How does a small helical binder grip a surface rich in lysines, whose charged tips prefer water? This site on the bacterial Nif-specific regulatory protein spans a helix and the loop that follows it, mixing those lysines with serines, prolines and small nonpolar side chains.

The target sequence: MNHVSQTATSKIIIGHAASTLEMKRLIETVAPSAGPVLVSGPTGAGKELVAQALHEDSGRSGELVAVNCAAIPAELMESELFGYEKGAFTGADKRRAGRFEQSDKGTLFLDEIGDMPPSLQTKLLRVLESHTVRRVGGSAEIPLDLRLVCATHKDLREMVENGSFRADLYYRLNVFPIDVPPLAERTDDIEAILKSLVAKHHKRNPSIKPPLFADSAYKALLAYDWPGNVRELRNVIDRAFVLFGGCEVTGQHVRENLLSLRLPNEINPIERDALWEATADLFGNPGPELPSYSSEPPKPEDYKPWFSHHDQIDLRGHLRDIEVVLIEAALGVSDGMVSHAADKLSIGRTTLIEKMKKLVIDKNGDGMST

The starting minibinder, 73 residues long and our first lead: MEEFRRKFEEYLERLENSDLETIDKVFIDFADYAFEFLMEVDFSDDWNEAMKLINEYVDKINERKAELERESQ

Predicted complex (target, then binder):
Amino acid sequence: MNHVSQTATSKIIIGHAASTLEMKRLIETVAPSAGPVLVSGPTGAGKELVAQALHEDSGRSGELVAVNCAAIPAELMESELFGYEKGAFTGADKRRAGRFEQSDKGTLFLDEIGDMPPSLQTKLLRVLESHTVRRVGGSAEIPLDLRLVCATHKDLREMVENGSFRADLYYRLNVFPIDVPPLAERTDDIEAILKSLVAKHHKRNPSIKPPLFADSAYKALLAYDWPGNVRELRNVIDRAFVLFGGCEVTGQHVRENLLSLRLPNEINPIERDALWEATADLFGNPGPELPSYSSEPPKPEDYKPWFSHHDQIDLRGHLRDIEVVLIEAALGVSDGMVSHAADKLSIGRTTLIEKMKKLVIDKNGDGMST
Amino acid sequence: MEEFRRKFEEYLERLENSDLETIDKVFIDFADYAFEFLMEVDFSDDWNEAMKLINEYVDKINERKAELERESQ
């Protein structure tokens, strides 16, 4: 048993870089407090892990309730956060508790707080001042005992200056500021984070052989500047499990096949052909120029040859990984515009938002004009 | 690493003695032990050796499952 692992922060936040240790110390010091925490840092750097660590080390008995303000359409955010009484609007057939009420005795995490509409910023400020919430269409003041944690990658001070964020709310939130360093500023942690991601992926998918990273692969990972931070590293590891499970990964593979999604030409030809056939059969030809839409379900006969080359797969994990890759590709082609990405995937915008929430996929601003 | 190899042999014996009802638990137990070891070992020759043994164990589990399924038909 490791004595240094007595805090949830030390288990959740991986790394020993100087900036990481300072962040952990702040989290551990602040976690028992009741005051709001404002977590700043770039997209994908792990702001949600800070919220998780704060909650688990807070001693609070309630749940950690997470809301991504960028993922919820502005017109739905009020009812999600505050709940509603029966008859509050057309379609309000029953009373519903909002996210504030769900987080009572626990922690409410508001990710991308800079995307909160100004009218809801006013309501949030009143909740912080009164320690009560009112449902939409109701007059009752519902008492709350919650810890608020907010996160943003935006410069809230600049937003206050240009009027898009309320100054009074900013000062109420900025009680305990915690900065999450980008991965490029904590490169000493990449080894430990990589180990953690590989080990967790294997534990989650124990029937899939993990990739074997050569020294050249590790050096290539260290040399990269990680603009997508830990989320990008996780995606690279997920790709490595798919493309190089049980195989050696070289630095060239990292640069050409993992940091840029391409099928490897230098994998064992048998493994490459099996991967191609399995991917084509499962995805309906997701590669370039191949996919066509079909309403007919795939047949077992299409997949029997796949098991000649693979002992087994984690079906749910594999399908999830495929879905993540396609969603990320569509978002990439669409410059992060969710409505455009949904169009490219031939699904509704709301459906894509729900999938991104379930799959923990980072996204860019909702509500942008199409 | 000597402890990991000893445990690996222990899990191989459990796998050899498993049946269709117990094999998934053996699989999960090894994965849990391997996770704990990997989180504590340095990214080094020991890490690489452990990863190779994990790959070997996955192969042996799949071979054992196939053997048991053939015997049950």

All structures and binding effects here are computed rather than measured, so they may be mistaken.

## Position 27

Q: What happens if we change phenylalanine 27 to leucine, in the binder's second helix?

A: Predicted binding is stronger, and this mutant becomes the current lead. Phenylalanine rests against the target's Pro206; leucine keeps that contact and adds Ser207. A smaller, aliphatic side chain may fit this loop more comfortably than a ring.

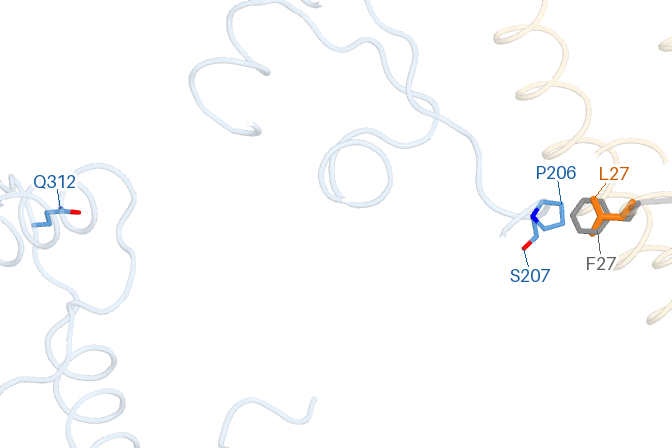
Phenylalanine 27 to leucine beside target Pro206 and Ser207, with the old side chain gray, the new one orange and target residues blue. Throughout, dashed lines are the polar contacts of just the one model drawn; the text follows the consensus of the predictions, so the two can differ.

## Position 43

Q: What about phenylalanine 43 to aspartate, in the loop between the binder's second and third helices?

A: Predicted binding is far weaker, so phenylalanine stays. It lies against the target's Glu191, Leu194, Lys195 and Tyr218, with a backbone hydrogen bond to Glu191. The mutant cannot be placed reliably, but losing the ring and bringing negative charge near Glu191 are plausible costs.

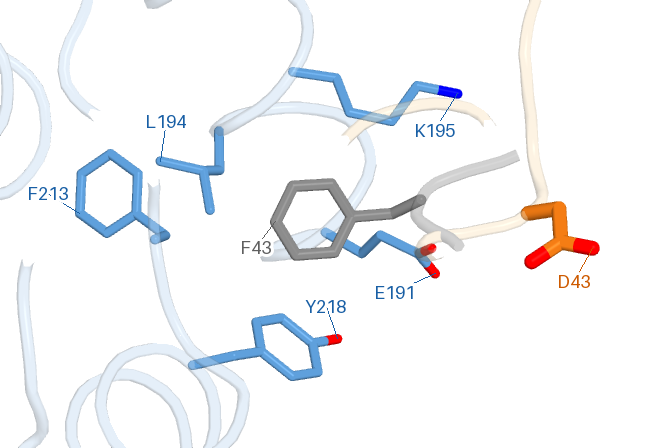
Phenylalanine 43 to aspartate, overlaid on the earlier pose near target Glu191, Leu194, Lys195 and Tyr218.

## Position 55

Q: Changing asparagine 55 to glutamine, in the binder's third helix, adds one methylene group. What follows?

A: Much weaker predicted binding, and the change is dropped. Asparagine touches the target's Lys209 and hydrogen-bonds to the backbone of Pro210. A longer amide might overshoot that partner, although the mutant's pose is too uncertain to tell.

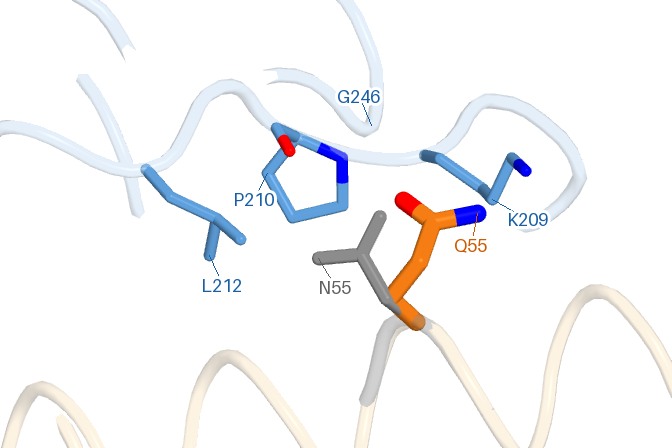
Asparagine 55 to glutamine, overlaid on the earlier pose near target Lys209 and Pro210.

## Position 54

Q: Next door, how does isoleucine 54 to tyrosine fare?

A: This mutant is predicted to bind far more weakly, and we keep isoleucine, which nestles against the target's His202 and Pro210. No dependable arrangement emerges with tyrosine, whose long, rigid ring may not fit there.

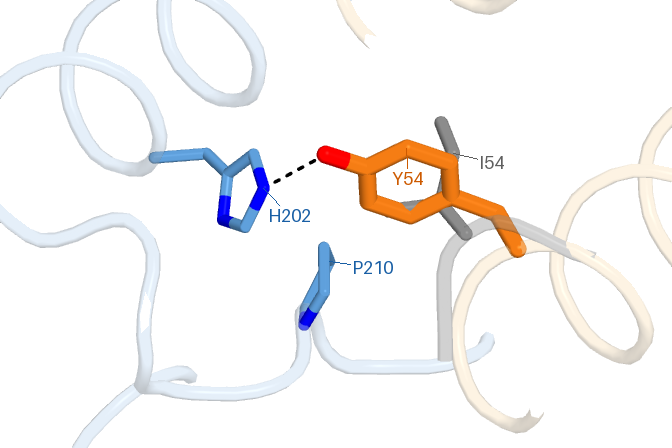
Isoleucine 54 to tyrosine, with target His202 and Pro210.

## Position 61

Q: And isoleucine 61 to tyrosine, farther along the third helix?

A: Here predicted binding strengthens, and Tyr61 joins the current lead. Isoleucine has no consistent contact with the target, whereas tyrosine reaches its Ser207. A polar aromatic ring may suit this edge of the interface, though that particular contact need not be the reason.

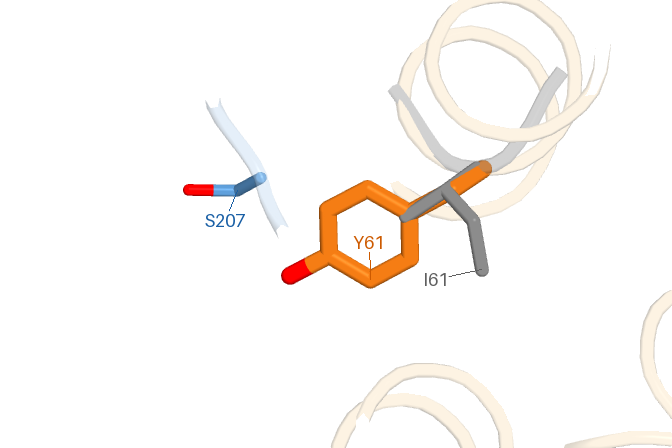
Isoleucine 61 to tyrosine near target Ser207, with the old binder overlaid on the new pose.

## Position 38

Q: What do you expect from leucine 38 to aspartate, in the second helix?

A: Predicted binding weakens, so leucine remains. Both side chains touch the target's Ala199, but the binder's Phe43 loses contact with target Leu194. Alanine's methyl group offers a carboxylate nothing in exchange for displaced water, which probably contributes.

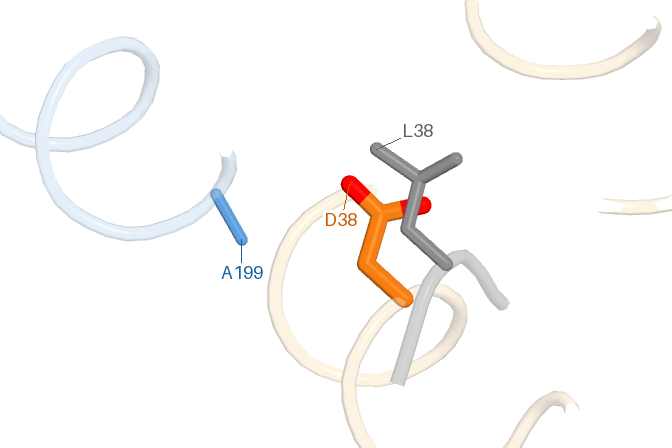
Leucine 38 to aspartate, with target Ala199.

## Position 41

Q: At the end of that helix, what does valine 41 to isoleucine do?

A: It leaves predicted binding about the same, and valine is retained. Either residue makes a backbone hydrogen bond to the target's Lys195, an interaction presumably indifferent to an extra side-chain carbon.

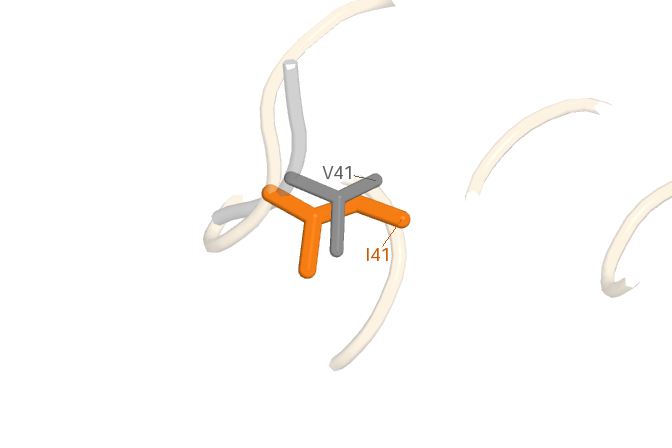
Valine 41 to isoleucine, with no target residue near enough to draw.

## Position 42

Q: Suppose we change aspartate 42 to isoleucine, in the binder's loop?

A: The mutant shows stronger predicted binding and becomes the current lead. Aspartate only grazes the target's Glu191 and Lys195, while isoleucine settles against Ala192, Lys195 and Ser196.

Its neighbors adjust too. Binder Phe43 trades target Glu191 and Leu194 for His16 and Ala192, and binder Val41 loses its hydrogen bond to target Lys195. The new nonpolar packing, perhaps helped by removing a negative charge near Glu191, seems to outweigh those losses.

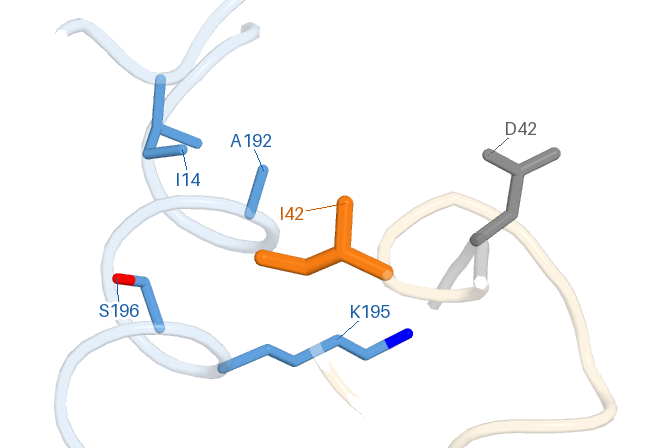
Aspartate 42 to isoleucine near target Ala192, Lys195 and Ser196, with the old binder overlaid on the new pose.

## Position 28

Q: How does the second helix take isoleucine 28 to glutamate?

A: Predicted binding is essentially unchanged, and Ile28 stays. Both residues merely brush the target's Pro206, so the new charge can probably remain in water.

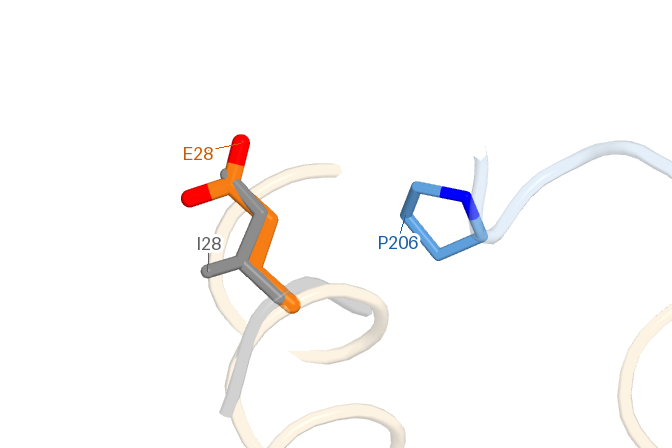
Isoleucine 28 to glutamate, with target Pro206.

## Position 59

Q: What comes of aspartate 59 to glutamate, in the third helix?

A: Predicted binding holds level, so the current lead stands. Aspartate forms a salt bridge with the target's Lys209, which glutamate hardly touches. Other gains may compensate: binder Met51 meets target Val198 and Leu212, and binder Asn62 hydrogen-bonds to the backbone of target Ser207.

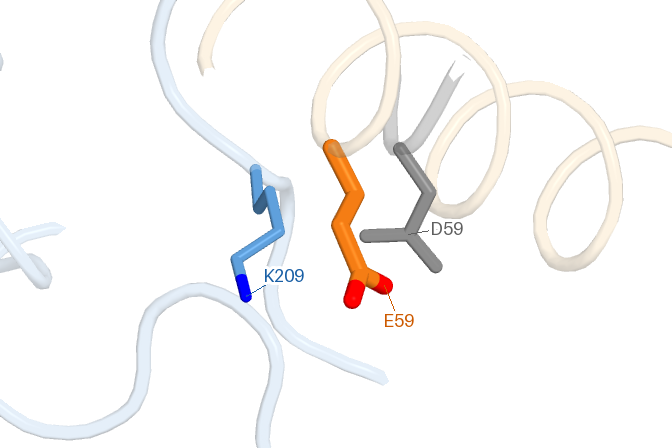
Aspartate 59 to glutamate, with target Lys209.

## Position 51

Q: Earlier in the same helix, what about methionine 51 to arginine?

A: Binding is predicted to be far weaker, and methionine is kept. It lies against the target's Pro210, whereas the arginine mutant finds no trustworthy pose. Both side chains are long and flexible, but arginine's bulky, charged tip likely suits this nonpolar patch poorly.

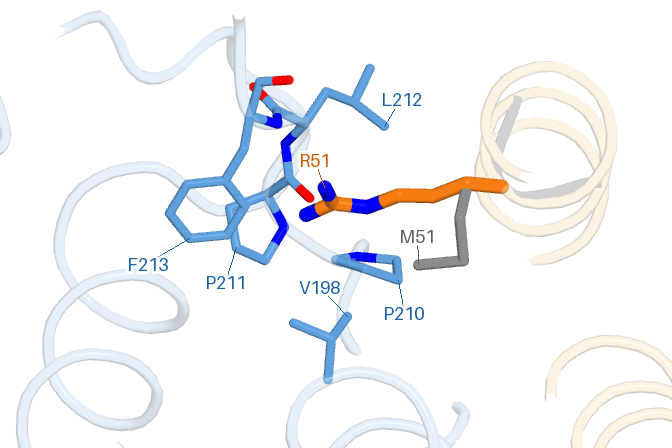
Methionine 51 to arginine, overlaid on the earlier pose near target Val198, Pro210 and Leu212.

## Position 27 again

Q: Back in the second helix, what if we change leucine 27 to isoleucine?

A: Predicted binding is much the same, and leucine stays. Isoleucine keeps the target's Pro206 but gives up Ser207, whose backbone gains a hydrogen bond from binder Asn62. Either aliphatic shape apparently serves.

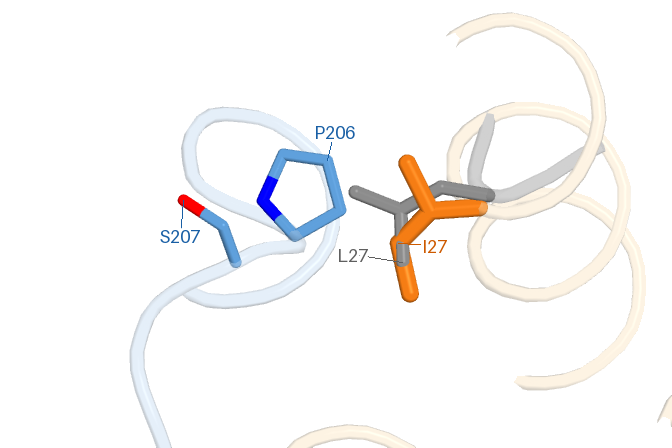
Leucine 27 to isoleucine, with target Pro206 and Ser207.

## Position 61 again

Q: How does tyrosine 61 to histidine, in the third helix, compare with the current lead?

A: The two are about equal in predicted binding, so we retain tyrosine. Histidine loses the contact with target Ser207 and finds no steady replacement. Contacts alone therefore do not explain tyrosine's earlier advantage over isoleucine.

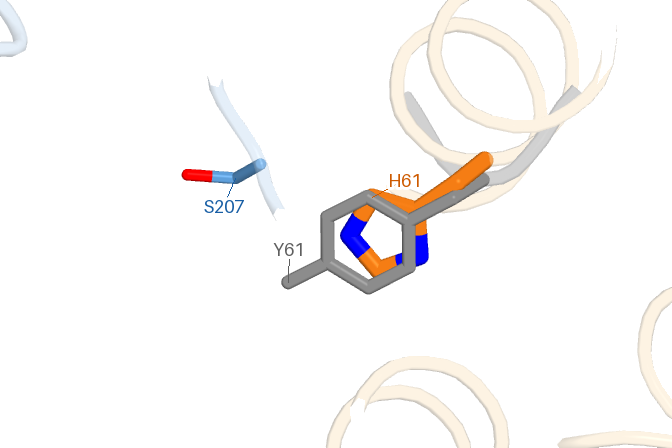
Tyrosine 61 to histidine, with target Ser207.

## Position 58

Q: One helical turn away, what does valine 58 to tryptophan bring?

A: No appreciable difference in predicted binding, and valine remains. Valine touches the target's Ser207 and Lys209; tryptophan keeps both, adding Ile208 and a hydrogen bond to the Ser207 backbone. Binder Met51 also gains target Val198, but binder Asp59 and Tyr61 lose their packing against target Lys209 and Ser207, respectively. The gains and losses may cancel.

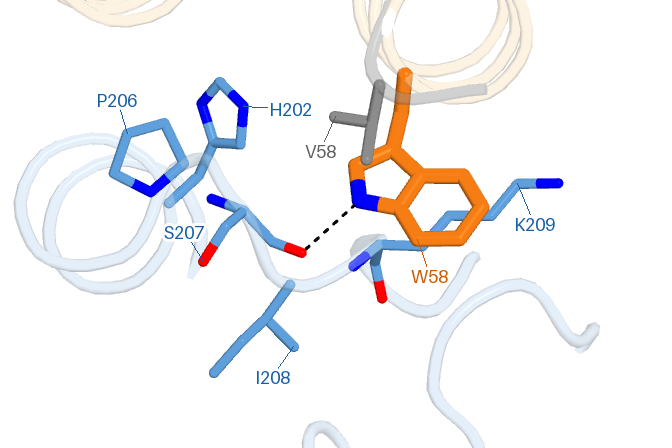
Valine 58 to tryptophan, with target Ser207, Ile208 and Lys209.

## Position 31

Q: What would you guess for alanine 31 to tyrosine, in the second helix?

A: Predicted binding becomes far weaker, and alanine stays. Its methyl group sits against the target's Pro206. A large ring there could hold the two proteins apart, though the mutant gives no reliable pose to confirm this.

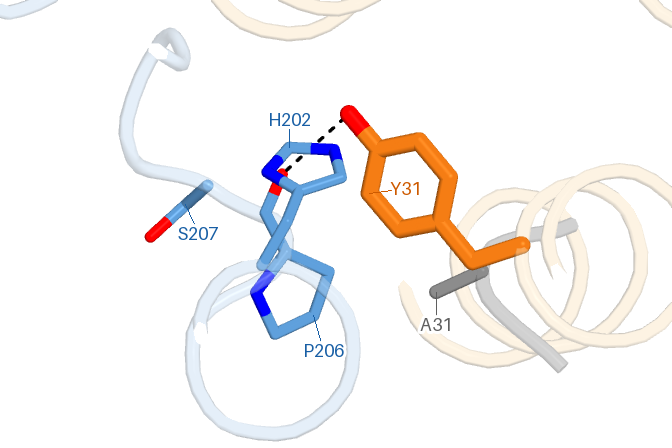
Alanine 31 to tyrosine, with target His202, Pro206 and Ser207.

## What the target wants

The best design carries phenylalanine 27 to leucine, aspartate 42 to isoleucine and isoleucine 61 to tyrosine. Its predicted binding is far stronger than the starting design's, and its interface is modelled with confidence.

Its sequence: MEEFRRKFEEYLERLENSDLETIDKVLIDFADYAFEFLMEVIFSDDWNEAMKLINEYVDKYNERKAELERESQ

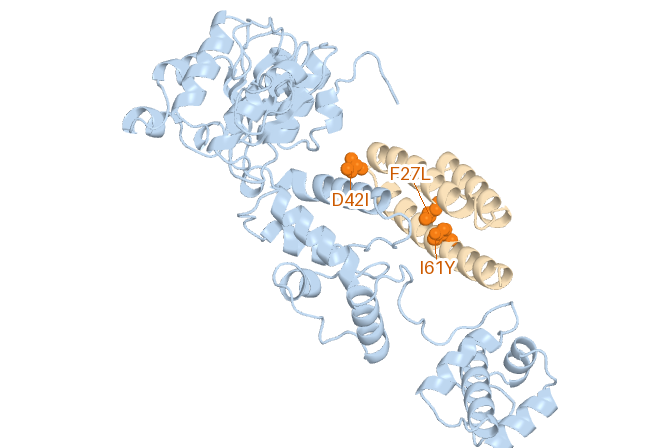
The final complex, with the target pale blue, the binder pale orange and the side chains that differ from the start as orange spheres.

Along the target's helix, from Ala192 to Lys203, the predictions favor nonpolar cover: the binder's Leu38, Ile42 and aromatic Phe43. Its Phe35, Met39 and Trp47 also lie there, although no mutant tests them.

Around the target's loop, they favor a close fit. The binder does well with an aliphatic residue at 27 and a small one at 31 against target Pro206, and with nonpolar Met51 and Ile54 plus the short amide of Asn55 at target Pro210. Tyrosine or histidine suits binder position 61, while 28, 41, 58 and 59 each tolerate the one alternative tried.

The predictions argue against aspartate at binder positions 38, 42 and 43, arginine at 51, tyrosine's bulk at 31 and 54, and a longer amide at 55.